User: The site I'm looking at has an aspartate perched in a short loop between helices, on a DUF1018 domain-containing protein from Campylobacter. The binder is an antibody Fv.

Target: MTEKQAMLRRQLLSKIHTHKRYKELKASDAWETFLDCHFKICSSAKLSIKELYSCLDLLNGAINSVDEIDFKGREVIARDKKAISSAAQVDRIKELMKIIGWDELRLKKFVIKQLKIIADPFKMSVKNSSKLIYILGKIAKDKKA

Starting design: VH: QVQLVQSGAEVKKPGSSVKVSCKASGGTFSFSLLSWVRQAPGQGLEWMGWIFPAFDFINYAQKFQGRVIITADESSNTAYMELNSLKSEDTAVYYCAKKVPVEEEDGGKKTKKISEIWGQGTMVTVSS VL: DIVLTQTPLSLPVSLGDQASISCRSSQSFLDSYGKNKLHWYLQKPGQSPKLLIYKVSNRASGVPDRFSGSGSGTDFTLKISRVEAEDLGVYFCSQGGYRAKVTFGAGTKLELK

This is the structural model for those sequences.
Amino acid sequence: MTEKQAMLRRQLLSKIHTHKRYKELKASDAWETFLDCHFKICSSAKLSIKELYSCLDLLNGAINSVDEIDFKGREVIARDKKAISSAAQVDRIKELMKIIGWDELRLKKFVIKQLKIIADPFKMSVKNSSKLIYILGKIAKDKKA
Amino acid sequence: QVQLVQSGAEVKKPGSSVKVSCKASGGTFSFSLLSWVRQAPGQGLEWMGWIFPAFDFINYAQKFQGRVIITADESSNTAYMELNSLKSEDTAVYYCAKKVPVEEEDGGKKTKKISEIWGQGTMVTVSS
Amino acid sequence: DIVLTQTPLSLPVSLGDQASISCRSSQSFLDSYGKNKLHWYLQKPGQSPKLLIYKVSNRASGVPDRFSGSGSGTDFTLKISRVEAEDLGVYFCSQGGYRAKVTFGAGTKLELK
Repeated sequence: MTEKQAMLRRQLLSKIHTHKRYKELKASDAWETFLDCHFKICSSAKLSIKELYSCLDLLNGAINSVDEIDFKGREVIARDKKAISSAAQVDRIKELMKIIGWDELRLKKFVIKQLKIIADPFKMSVKNSSKLIYILGKIAKDKKA
Repeated sequence: QVQLVQSGAEVKKPGSSVKVSCKASGGTFSFSLLSWVRQAPGQGLEWMGWIFPAFDFINYAQKFQGRVIITADESSNTAYMELNSLKSEDTAVYYCAKKVPVEEEDGGKKTKKISEIWGQGTMVTVSS
Repeated sequence: DIVLTQTPLSLPVSLGDQASISCRSSQSFLDSYGKNKLHWYLQKPGQSPKLLIYKVSNRASGVPDRFSGSGSGTDFTLKISRVEAEDLGVYFCSQGGYRAKVTFGAGTKLELK
């Protein structure tokens, strides 16, 4: 999922969760039932971008039903949540280690002590790997200067 | 101040049908769930089904599938429960119920809680 | 469907006693957030049921703090720290949304010895 798609997704979820009808459904303990009836799922966090648009249309009254479940779009969301770091991210971490002059032990200590992440630095989540890349990039820049 | 007012008591013969109404006032009707529950004399509570009026979604308890019809009229804020092929064991008080949000203040601090509003009940007696 | 088994079916007490009522489900039931929609109701003679506790441990509006709920998995408990005369009646547990269905326990009658 691209960064642009992830931003759009956050915006759509924000629109849904601030919607007057969402708040009414949540307050009367009917939100999960609404999602189950329309989408056969109990959390808006698992909906695809296409389904998030449909959810807004339902809340706005623009439509009364959803014709199809976007299983392929949901698979993208499920993979992102379970995704471990890509080969490209691992390669970037290793490149930055060479610039900084760190071995694997130094990196592991840094991740645990400074970032407070208890994980293998080469098998972390995509989110945590991106965080590590950003921080190592700043350290590498300071070392070259 | 959500209120649920049900239709009056009915006496029915076996094999006939009964249709109980439940009129909602206050709060939301269409964008909420409304349940039907019955209680035979001296017995426990038995869920019959619910309706989501805005979308005409209906879910029935398996025991009543095929005999119960739950409907809603959004223009009158009224739900209906129809039970067909009545038997003596269908003699019961029939309730409608829905959950509503309630905001409470305790020392000036607001909290959000849930309450559940029940209709007054409708006695349906099935006798030969 | 989920079956809820309440014990005891009858609970004789003296006023001021602590009371404890058990509700056990035939299988685990969790919503999308890992929470049980297990509720407790009190029905006094001649009245409609009244919601006491929702989602295991949350007191409904206007319910005194002598009522508490707890439990997880398949085992749930309602406790009354000091029974008062207004607490007498029949207590029901319910599960309120597993696969969009509702079920009730058979009830526990809280009555004077």

How do they meet?

Reply: All structures and binding outcomes here are computed predictions, not experimental measurements. HC and LC mark the antibody's heavy and light chains, each numbered sequentially; unmarked residues are the target's.

That aspartate, Asp29, forms salt bridges with LC Lys37 and LC Lys55. HC Phe31, Leu33, Trp50, Phe52, Phe55 and Phe57 cover a helical surface including Leu25, Thr33, Phe34 and Cys37. This design is the initial baseline.

User: What happens with HC L33I, F52L and F55R, plus LC K37Y?

Reply: Predicted binding is reduced, and the baseline stays. The variant has no reliable pose, so any explanation is tentative. It removes two rings from around Phe34, puts a charge near that hydrophobic patch, and gives up a lysine that pairs with Asp29 and Glu32.

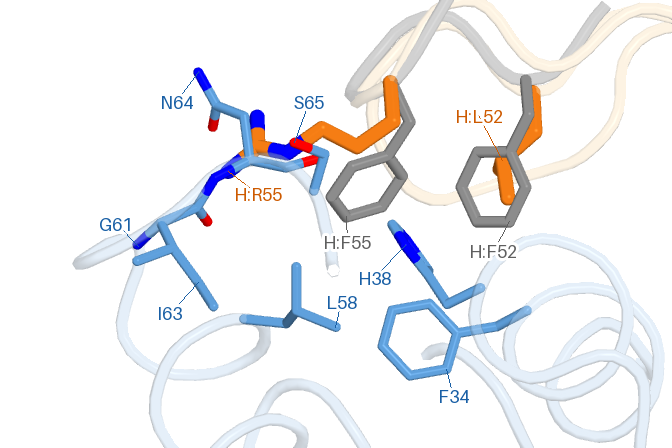
HC F55R and F52L overlaid on the baseline pose near Phe34, His38 and Leu58, with old side chains gray, new ones orange and target residues blue. Here and below, any dashes link polar atoms that lie close in one sampled model; the description keeps to bonds found in a majority of the models.

User: And HC F31Y and F52M with LC Y98S?

Reply: These are expected to enhance affinity, and they become the baseline. HC Tyr31 still rests on Arg21 and Leu25. Flexible HC Met52 keeps Leu25 and Phe34 and adds Thr33, which LC Ser98 also reaches. LC Arg99 gains a salt bridge to Asp36. The gain may come from any of these.

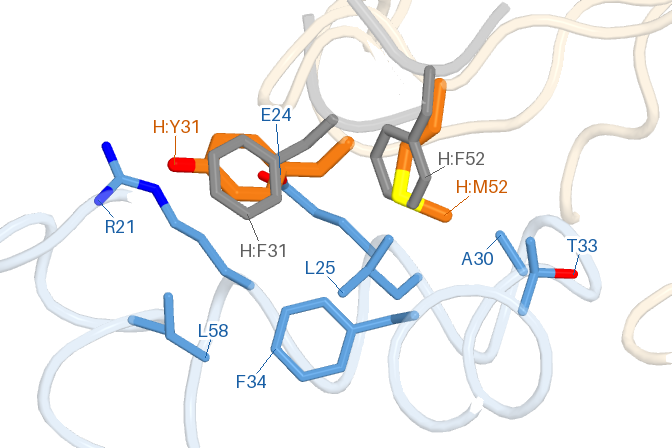
HC F31Y and F52M beside Arg21, Leu25, Thr33 and Phe34.

User: What about HC Y31Q, L33T and F55M?

Reply: The combination is predicted to be severely damaging and is discarded. No dependable pose emerges. Two rings and a leucine give way to more polar or flexible side chains, probably weakening the packing over Leu25, Ala30 and Phe34.

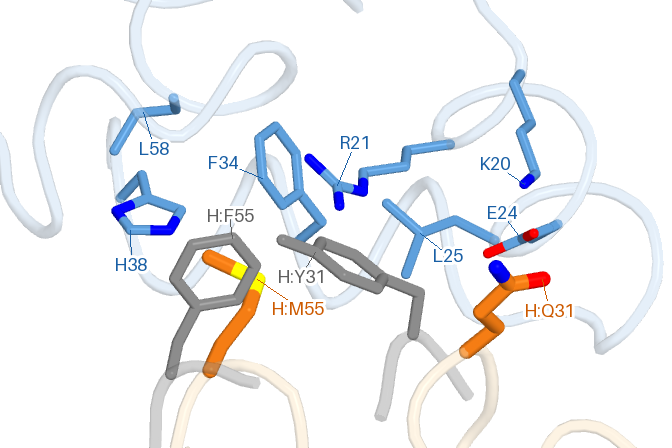
HC F55M and Y31Q overlaid on the baseline pose near Arg21, Leu25 and Phe34.

User: How do HC K99R and P101V fare with LC N36D and A100R?

Reply: Predicted binding is improved, so all four carry forward. HC Lys99 lay against Ser28; the arginine forms a salt bridge with Asp29, although LC Lys55 loses its own. HC Val101 has the backbone NH that proline lacks, plausibly enabling its new backbone hydrogen bond with Ala27. Neither LC substitution makes steady contact here.

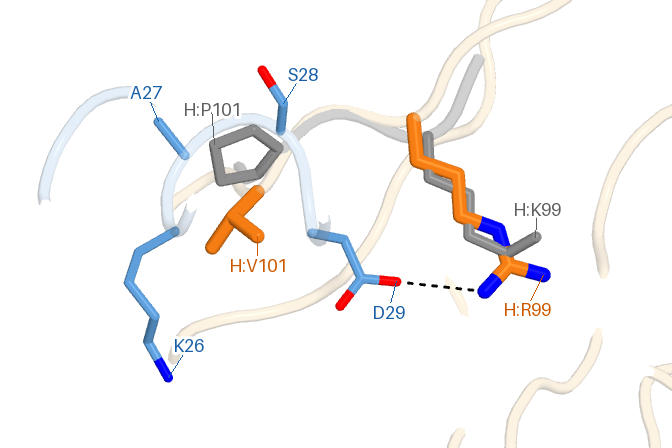
HC P101V and K99R near Ala27, Ser28 and Asp29, with the old binder overlaid on the new pose.

User: Next, HC T28S, K98R and R99L with LC S32G?

Reply: They are expected to reduce affinity sharply and are dropped. HC Leu99 cannot pair with Asp29 and only grazes it, while HC Ser28 loses the threonine's hydrogen bond to the target's Ser28. The other two positions had little contact to lose, so those polar losses are the likelier causes.

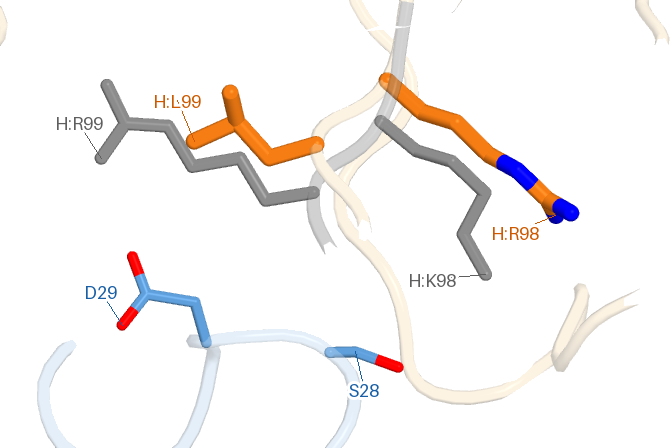
HC R99L and K98R beside Ser28 and Asp29.

User: What of HC F55L with LC S32D, Y33K and R99V?

Reply: This variant is predicted to be deleterious, leaving the baseline in place. LC Asp32 gains a salt bridge to Lys46, and LC Lys33 one to Glu32. However, LC Val99 loses Asp36, and HC Leu55 keeps Phe34 but not His38 or Leu58. The new charge pairs apparently cannot compensate.

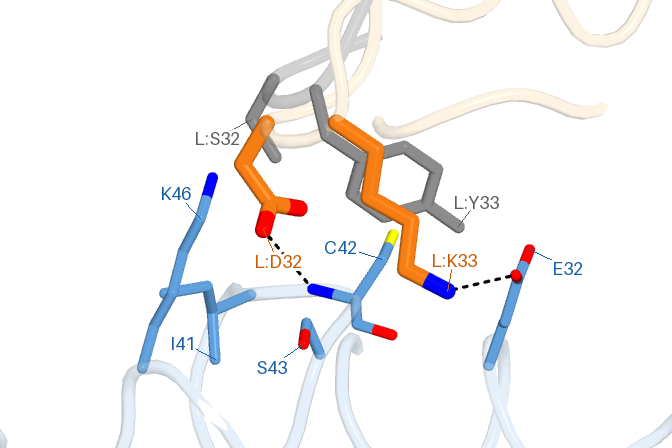
LC Y33K and S32D near Glu32, Cys42 and Lys46.

User: And HC L33V, L34I and F57L with LC K37R?

Reply: The set is predicted to be beneficial and becomes the baseline. HC Val33 touches Ala30 as well as Thr33, HC Leu57 retains Cys37 and His38, and LC Arg37 keeps the Glu32 salt bridge. HC Ile34 makes no steady contact. The smaller side chains may let the surfaces settle together: HC Ser32 now hydrogen-bonds to Ser28, and HC Phe55 trades His38 for Leu25.

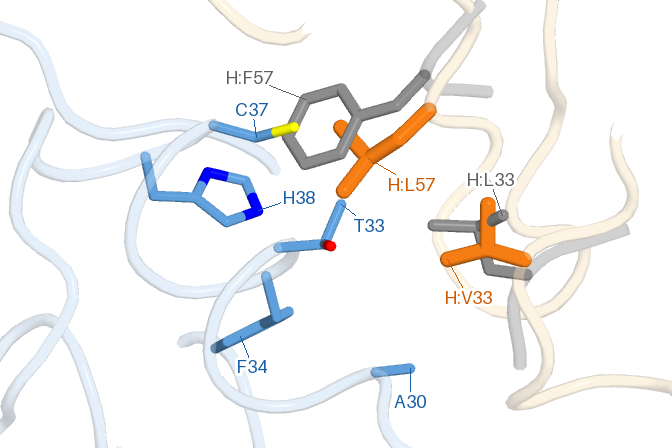
HC F57L and L33V against Ala30, Thr33, Cys37 and His38.

User: How about HC S32R, F55N and L57V with LC Y33D?

Reply: Predicted binding is greatly reduced, so none is kept. With no trustworthy pose, I can only infer that arginine crowds the spot beside Ser28 and that asparagine poorly replaces a ring against Leu25 and Phe34.

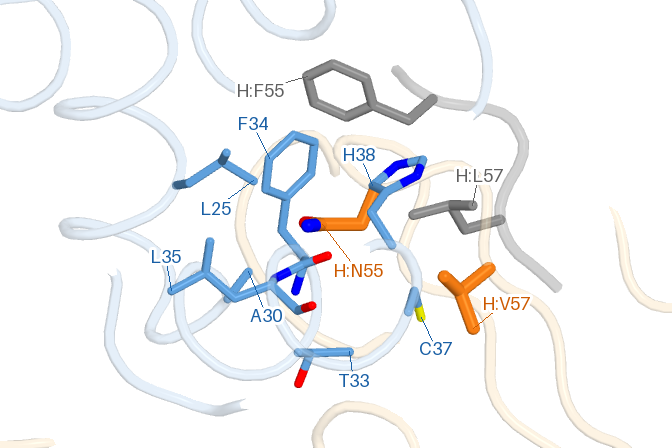
HC F55N and L57V overlaid on the baseline pose near Leu25, Phe34 and Cys37.

User: What do HC T28N, Y31H and L57W do alongside LC R37Y?

Reply: They are predicted to be strongly deleterious and are set aside. HC Asn28 and His31 both engage Glu24, HC Trp57 keeps Cys37 and His38, and LC Tyr37 swaps the Glu32 salt bridge for a hydrogen bond. Neighboring contacts with Leu25, Ser28 and Ala30 disappear, but that hardly explains so large a drop.

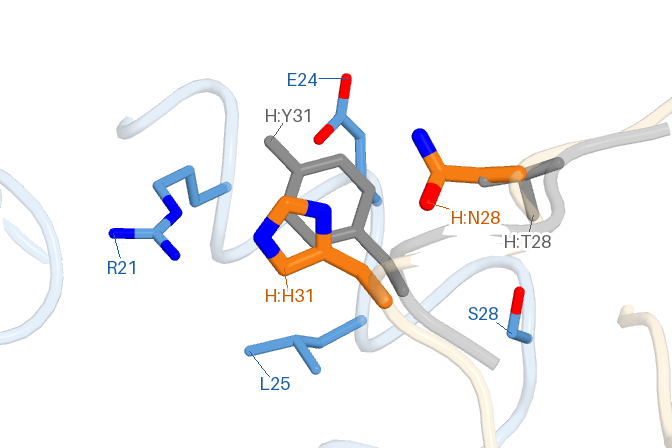
HC Y31H and T28N near Arg21, Glu24 and Leu25.

User: And HC R99K and I114V with LC D31N and R37Y?

Reply: Predicted binding is essentially unchanged, and the baseline stands. HC Lys99 touches Asp29 without a salt bridge, HC Val114 slips back from it, and LC Asn31 stays out of contact. LC Tyr37 again hydrogen-bonds to Glu32. Neither salt bridge seems indispensable.

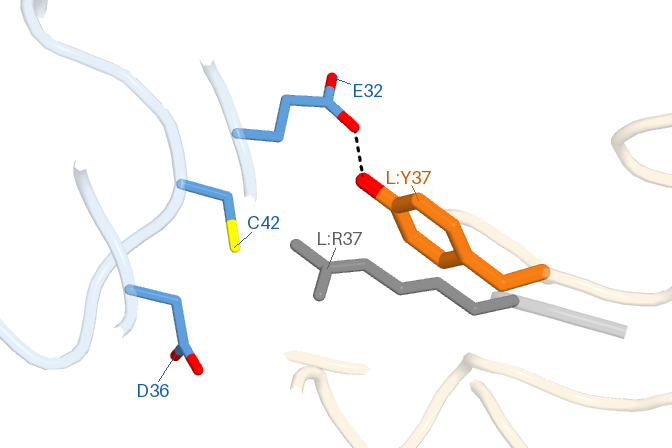
LC R37Y near Glu32, Asp36 and Cys42.

User: What about HC Y31M and F55Y with LC Y33P and R37Q?

Reply: These are predicted to be neutral and are not adopted. HC Met31 keeps the tyrosine's packing without its Arg21 hydrogen bond. HC Tyr55 stays on Phe34 and hydrogen-bonds to the Leu58 backbone. LC Pro33 touches Cys42 instead of Ile41, and LC Gln37 lets go of Glu32. Gains and losses may cancel.

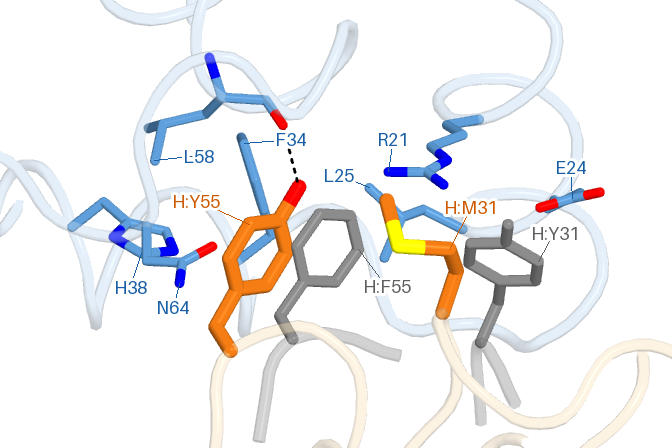
HC F55Y and Y31M near Arg21, Leu25, Phe34 and Leu58.

User: How do HC V33F and F55L fare with LC D31N?

Reply: A steep loss of affinity is expected, so the baseline holds. HC Leu55 retains only Phe34, losing Arg21 and Leu25. HC Phe33 still meets Ala30 and Thr33, but its bulk may displace HC Trp50 and Met52, which both lose Thr33. LC Asn31 has no steady contact.

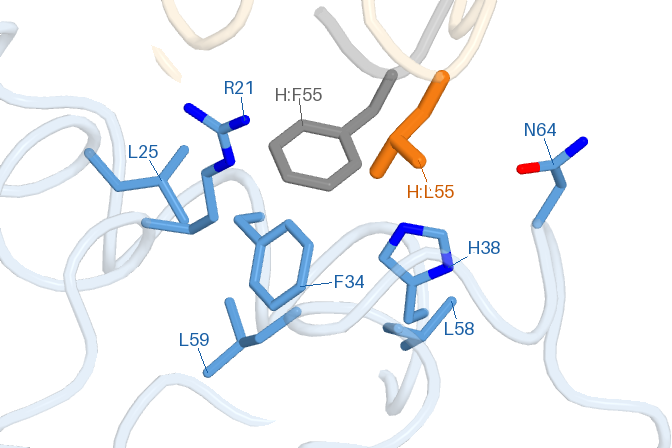
HC F55L near Arg21, Leu25 and Phe34.

User: And HC S32F, V33R and V101I with LC Y33R?

Reply: This variant is predicted to be highly damaging and is not retained. Its pose is too uncertain to read. Large side chains replace small ones facing Ser28, Ala30 and Thr33, so crowding is plausible.

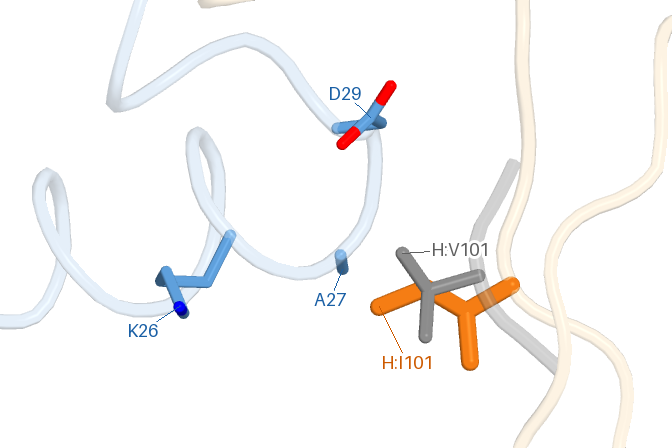
HC V101I overlaid on the baseline pose near Lys26, Ala27 and Asp29.

User: What about HC T28S, M52L, P53Q and L57A?

Reply: They are expected to reduce affinity and are not carried forward. HC Leu52 loses Thr33, and the short HC Ala57 loses His38, suggesting thinner packing along that helix. HC positions 28 and 53 have little or no contact either way.

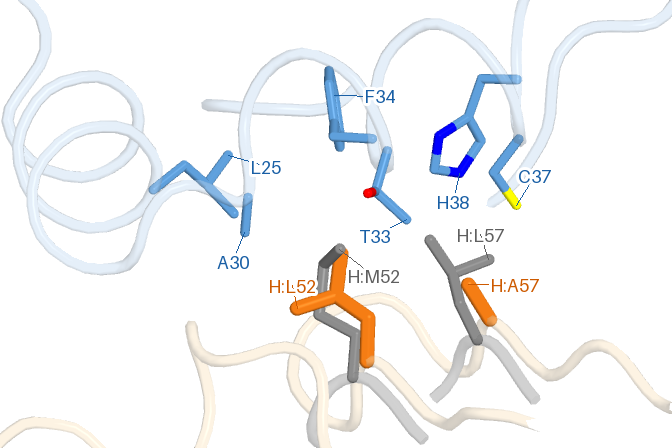
HC M52L and L57A near Thr33, Phe34, Cys37 and His38.

User: Which design is best overall?

Reply: The baseline reached with HC L33V, L34I, F57L and LC K37R. Its predicted binding is far better than the starting design's, with a confidently modelled interface.

Final design: VH: QVQLVQSGAEVKKPGSSVKVSCKASGGTFSYSVISWVRQAPGQGLEWMGWIMPAFDLINYAQKFQGRVIITADESSNTAYMELNSLKSEDTAVYYCAKRVVVEEEDGGKKTKKISEIWGQGTMVTVSS VL: DIVLTQTPLSLPVSLGDQASISCRSSQSFLDSYGKDRLHWYLQKPGQSPKLLIYKVSNRASGVPDRFSGSGSGTDFTLKISRVEAEDLGVYFCSQGGSRRKVTFGAGTKLELK

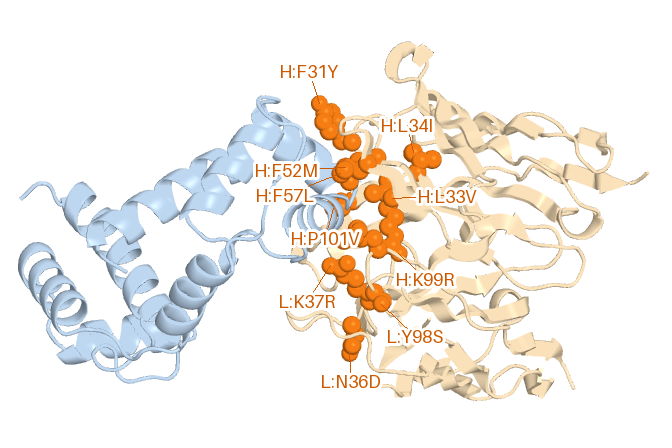
The final complex, with the target pale blue, the binder pale orange and side chains that differ from the start as orange spheres.

User: So what does this target want?

Reply: Substitutions came in groups, so these preferences are inferred. The predictions favor hydrophobic cover over Leu25, Thr33, Phe34 and Cys37: an aromatic ring at HC 55, methionine at HC 52 and leucine at HC 57, alongside HC Trp50. HC 31 suits tyrosine or perhaps methionine against Arg21 and Leu25. Compact HC Ser32 and Val33 fit against Ser28 and Ala30.

Around Asp29, they favor a basic residue at HC 99 and valine at HC 101, whose backbone bonds to Ala27. LC Arg37 and Arg100 pair with Glu32 and Asp36, though LC 37 appears forgiving. They disfavor losing the ring at HC 55, adding bulk at HC 32 or 33, shortening HC 57 below leucine, and placing leucine at HC 99 opposite the aspartate.